Side-chain changes in a minibinder against a bacterial JAB domain-containing protein

Our target is a bacterial JAB domain-containing protein, with this sequence: MEAAVQPDPVLNIPPQLWRELLDELHRRTGERHESGAFLLGRSDQHGRHAEKIVYYDDLDPAAYRTGVVIMHAHSFGPLWEICRGSGLSVVADIHVHPKRAFQSLADRNNPMIATAGHLALIVPWFARPPVEVKELGFFEYRGRHRWQNLGGPGIERFLRIGNAEVLS

We start from this minibinder: MRIEEKIKEIKGIFEKFGFQLWQAVNTAEAFIKSEKAKKKVLKQEGEEILQRFIKDVKEVLKK

Every structure and outcome here is computed, judged from a predicted interface rather than measured.

Let's begin with Trp22Leu, in the binder's first helix, and its predicted consequence for complex formation: a loss. The tryptophan lies against the target's Trp80, Cys83 and Ser89. With leucine, the binder cannot be placed reliably, so we have no new contacts to inspect. Presumably the smaller side chain cannot cover the surface that the broad indole ring does.

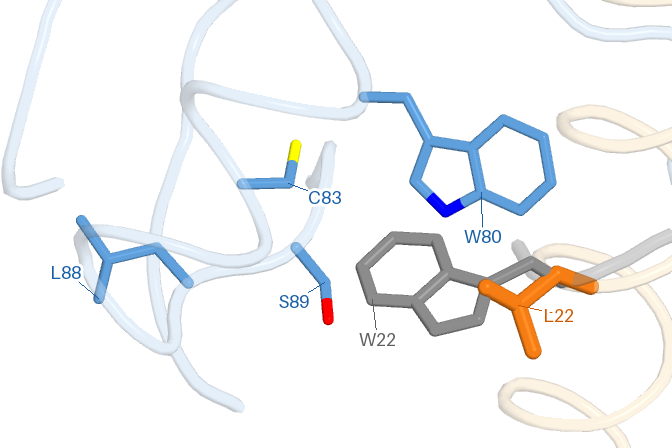
Trp22Leu, with the old side chain in gray, the new one in orange, and the target's Trp80, Cys83, Leu88 and Ser89 in blue. Dashes in these pictures mark polar contacts in a single prediction; some don't hold up in repeat predictions, and the text doesn't count them.

As for Glu45Asp, in the second helix, this variant is predicted to bind far more loosely than the start. The glutamate rests on the target's Thr115 and hydrogen-bonds to the backbone of Ala116. Aspartate keeps the charge but holds it one carbon closer to the helix, which may suit this loop poorly, though the modelled complex is too uncertain to tell.

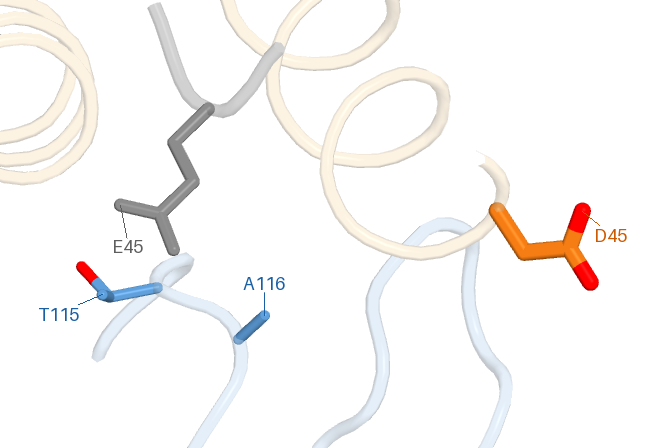
Glu45Asp, overlaid on the earlier design's pose, beside the target's Thr115 and Ala116.

For predicted binding, Phe19Met is very harmful. From the first helix, the phenylalanine reaches into a hydrophobic patch made of the target's Phe76, Leu79, Trp80, Cys83, Val90 and Ile113. The methionine variant has no dependable placement. Methionine is also hydrophobic, so the patch may need the shape and rigidity of the ring as well.

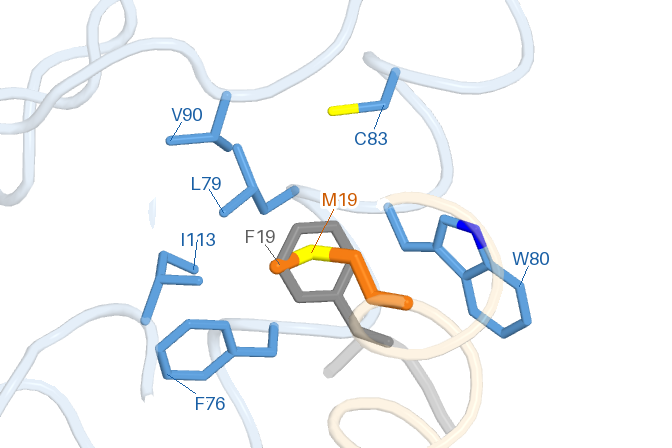
Phe19Met among the target's Phe76, Leu79, Trp80, Cys83, Val90 and Ile113.

Carrying Glu48Thr in its second helix, the binder forms a stronger predicted interaction than the start, and this becomes the best design so far. The glutamate hydrogen-bonds to the target's Tyr141 and the backbone of Arg144, and leans on Tyr141 and Gly143. Threonine makes no lasting contact. The binder's Phe19 also loses the target's Cys83, and its Arg52 loses the target's Pro111 and His145. These lost contacts do not explain the improvement.

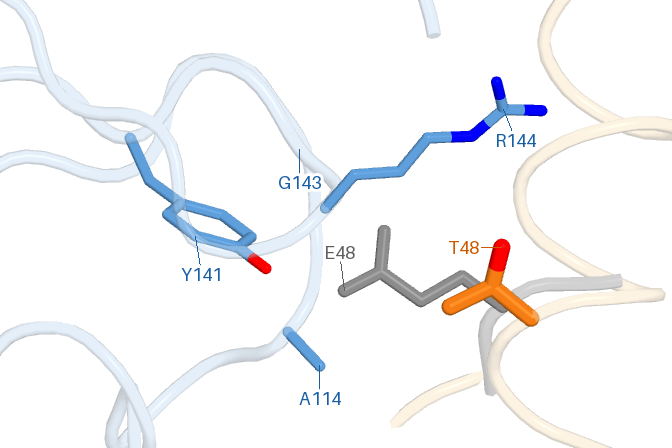
Glu48Thr near the target's Ala114, Tyr141, Gly143 and Arg144.

Keeping Thr48, we come to Arg52Asn and its computed effect on the complex: a loss. In this design the arginine, on the second helix, only grazes the target's Asn109 and Asn110, and asparagine finds no regular partner. Elsewhere, the binder's Gln20 loses its hydrogen bonds to the target backbone at Met112 and Ala114, and its Gln23 comes off the target's Ile113, so the cost may be indirect.

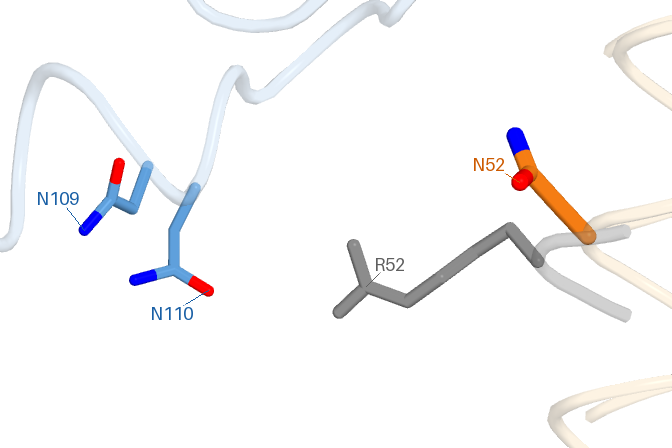
Arg52Asn with the target's Asn109 and Asn110.

With Trp22Val, we expect much looser binding than for the best design so far. Valine still meets the target's Trp80, but no longer Cys83 or Ser89. The binder's Gln20 also gives up its bond to the target's Met112, and its Thr27 leaves the target's Thr115. Together with the leucine result, this suggests that position 22 needs a large, flat side chain.

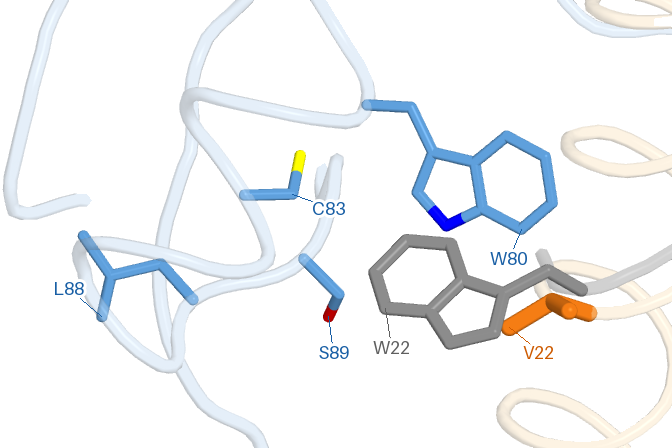
Trp22Val beside the target's Trp80, Cys83, Leu88 and Ser89.

For modelled binding, Lys16Phe makes little difference, and we keep the lysine. Either side chain reaches from the first helix to the target's Ala73 and Phe76, and the binder's Phe19 regains the target's Cys83 without evident benefit. Lysine probably works here through its long hydrocarbon stem, for which a ring can substitute.

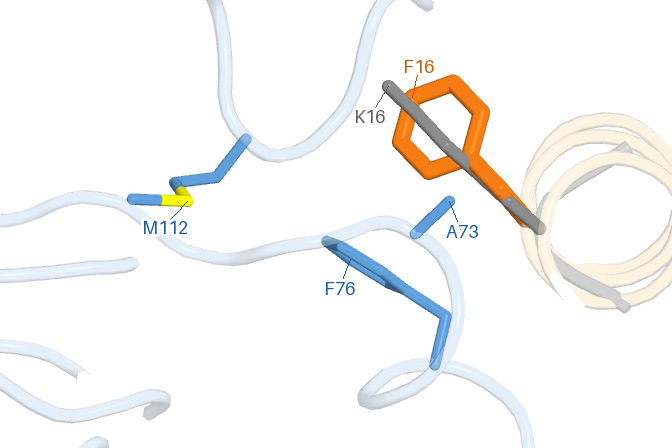
Lys16Phe with the target's Ala73, Phe76 and Met112.

With Ala24Pro, the binder's predicted interaction is far weaker than that of the best design so far. The alanine sits against the target's Thr115, while the proline variant gives no trustworthy arrangement. Proline lacks the backbone amide hydrogen that a helix relies on, so it probably distorts the first helix.

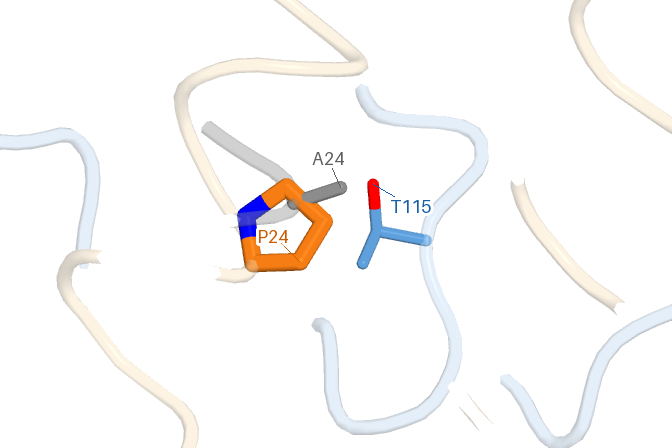
Ala24Pro next to the target's Thr115.

Now take Glu15Lys, also in the first helix, and what it means for predicted complex formation: a large loss. The glutamate lies against the target's Gly77, and with lysine the binder's position becomes uncertain. Reversing the charge may be responsible, but the glutamate has no salt bridge to the target, so the contacts leave the reason open.

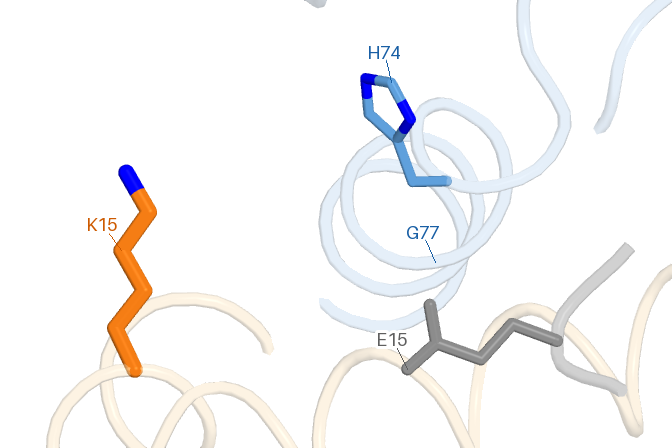
Glu15Lys, superimposed on the earlier design's pose, near the target's His74 and Gly77.

Turning to Gly12Trp, this variant is predicted to hold the target far more loosely. The glycine, in the first helix, just brushes the target's Ala73 and His74. We get no reliable complex with tryptophan. A plausible reading is that the two proteins pass too close here to admit so much bulk.

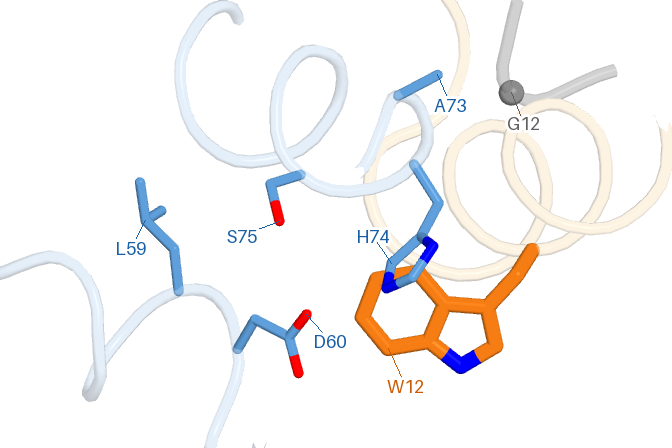
Gly12Trp, laid over the earlier design's pose, with the target's Leu59, Asp60, Ala73, His74 and Ser75.

For computed binding, Phe19Gln is severely damaging. In the best design so far, the ring touches the target's Phe76, Leu79, Trp80, Val90 and Ile113, whereas the glutamine variant finds no convincing fit. Burying a polar amide among these side chains would probably strip it of water and offer few hydrogen bonds in return.

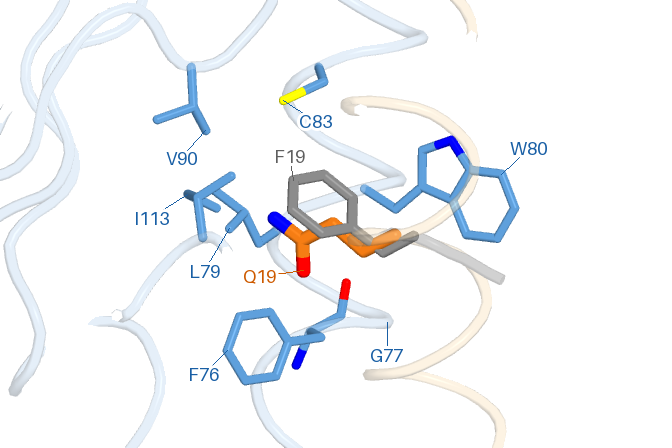
Phe19Gln, overlaid on the earlier design's pose, among target residues including Phe76, Leu79, Trp80, Val90 and Ile113.

Carrying Val41Phe, the binder forms a far stronger predicted interaction, and the best design so far now has both Phe41 and Thr48. Valine, on the second helix, has no consistent contact with the target, while phenylalanine reaches its Val5 and Thr115. The binder's Phe31 also picks up the target's Val5 and Gln6. This added packing apparently outweighs the loss of the hydrogen bonds from the binder's Gln20 to the target's Met112 and Ala114.

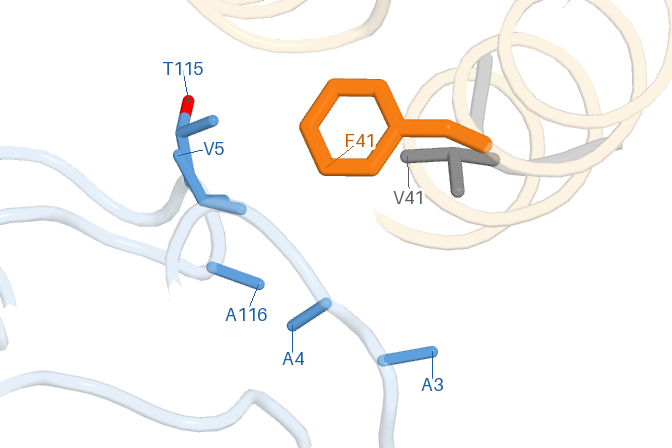
Val41Phe with the target's Ala3, Ala4, Val5, Thr115 and Ala116.

On that background, consider Glu45Arg and its predicted consequence for the complex: a large loss. Arginine stays against the target's Thr115 and even forms a salt bridge with Glu2, but the hydrogen bond to the Ala116 backbone is gone. The new ion pair seems a poor exchange for that bond.

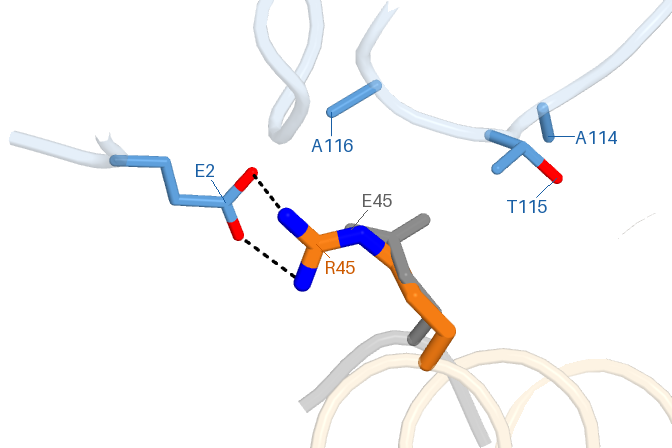
Glu45Arg near the target's Glu2, Ala114, Thr115 and Ala116.

In the case of Phe19Leu, the prediction is looser binding. Leucine keeps the target's Phe76, Leu79 and Trp80 but misses Val90 and Ile113, and new packing between the binder's Glu45 and the target's Ala116 does not make up the difference. Since methionine and glutamine also fall short, the full aromatic ring seems needed to span this patch.

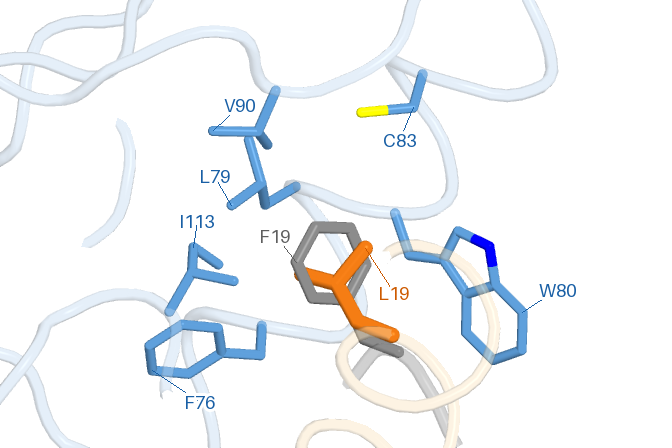
Phe19Leu among the target's Phe76, Leu79, Trp80, Cys83, Val90 and Ile113.

For expected binding, Lys16Val is very costly. Valine touches the target's Ala73 and Phe76 just as lysine does, so the contacts give no explanation. Unlike lysine and the tolerated phenylalanine, valine is short and branches next to the backbone, which may make it a poorer fit in this helix.

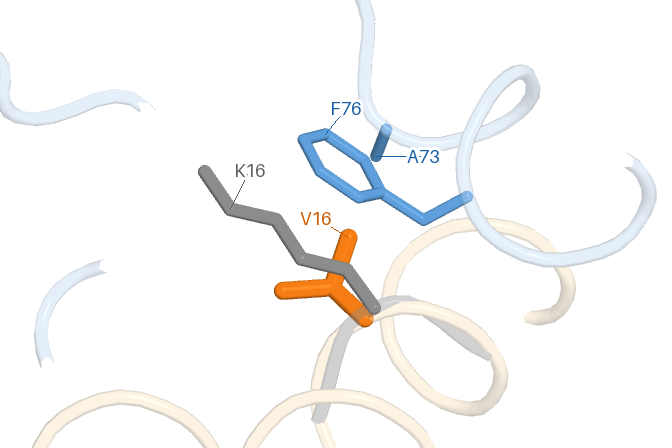
Lys16Val beside the target's Ala73 and Phe76.

With Thr48Glu, the predicted interaction is stronger than that of the best design so far, and we carry the mutation forward. Where threonine has no stable partner, glutamate again hydrogen-bonds to the target's Tyr141 and the backbone of Arg144. The binder's Phe19 recovers the target's Cys83, and its Gln20 recovers the bonds to the target's Met112 and Ala114. Notice that we have reversed an earlier gain. Threonine is favored alongside Val41 and glutamate alongside Phe41, so the value of a mutation can depend on the rest of the binder.

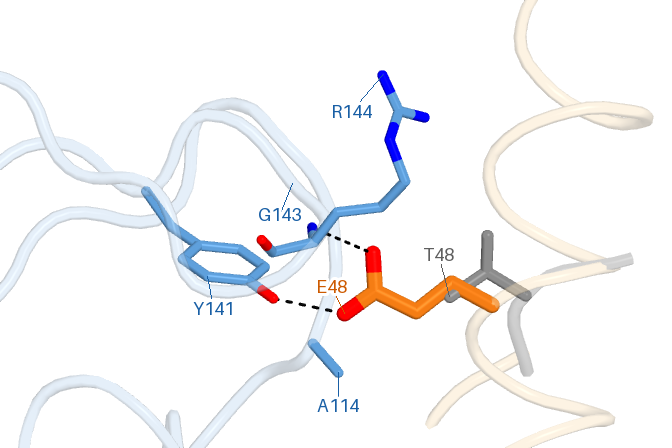
Thr48Glu with the target's Ala114, Tyr141, Gly143 and Arg144.

Next is Glu48Tyr, and its modelled effect on complex formation: a loss. Tyrosine gives up the hydrogen bonds to the target's Tyr141 and Arg144 and merely skims His145. The binder's Phe19 slips off the target's Cys83, and its Glu45 loses packing against the target's Thr115 and Ala116. A bulky ring appears to be no substitute for the carboxylate here.

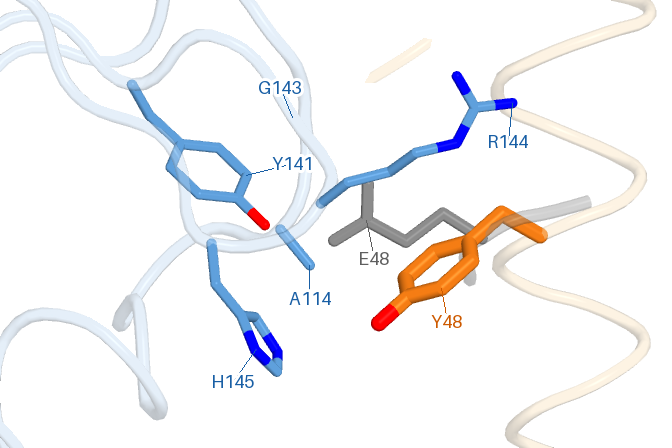
Glu48Tyr near the target's Ala114, Tyr141, Gly143, Arg144 and His145.

As for Glu45Asn, the variant is predicted to bind about as well as the best design so far, and the glutamate stays. Asparagine loses packing against the target's Ala116, but keeps both the hydrogen bond to its backbone and the contact with Thr115. Those interactions seem to matter more than negative charge. Asparagine is about as short as aspartate, so length alone is unlikely to explain aspartate's poor result, although that came on a different background.

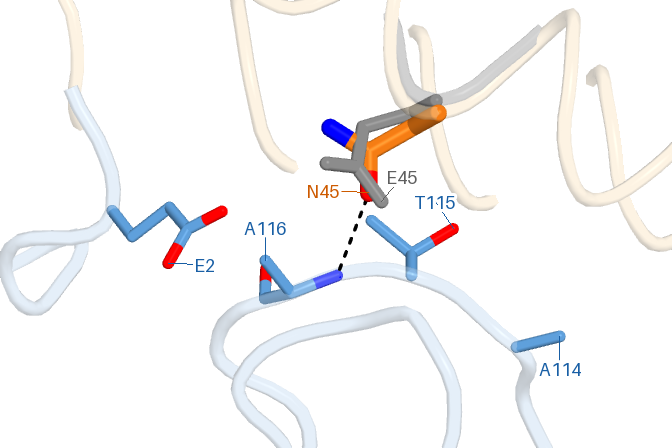
Glu45Asn beside the target's Glu2, Ala114, Thr115 and Ala116.

The best design overall differs from the start only by Val41Phe, since position 48 has returned to glutamate. It is predicted to bind far better than the start, and its interface is modelled with confidence.

Here is its sequence: MRIEEKIKEIKGIFEKFGFQLWQAVNTAEAFIKSEKAKKKFLKQEGEEILQRFIKDVKEVLKK

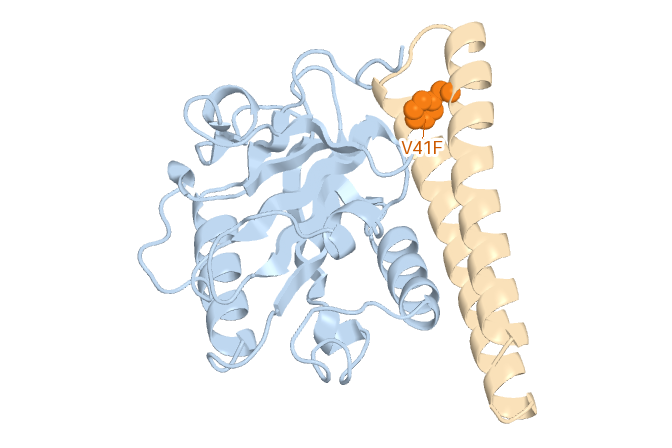
The whole final complex, with the target in pale blue, the binder in pale orange and the Val41Phe side chain as orange spheres.

So what does this target want from a binder? The predictions favor large aromatic side chains at the binder's main packing positions: Phe19 across the target's hydrophobic patch from Phe76 to Ile113, Trp22 over the target's Trp80, Cys83 and Ser89, and Phe41 against the target's Val5 and Thr115, with the binder's Phe31 also meeting Val5.

Around these, they favor polar side chains that hydrogen-bond to the target's backbone: glutamine at binder positions 20 and 23, glutamate or asparagine at 45, arginine at 52 and, when Phe41 is present, glutamate at 48. Position 16 accepts lysine or phenylalanine. They argue against smaller or non-aromatic replacements at 19 and 22, tryptophan at 12, lysine at 15, valine at 16, proline at 24, aspartate or arginine at 45, tyrosine at 48 and asparagine at 52.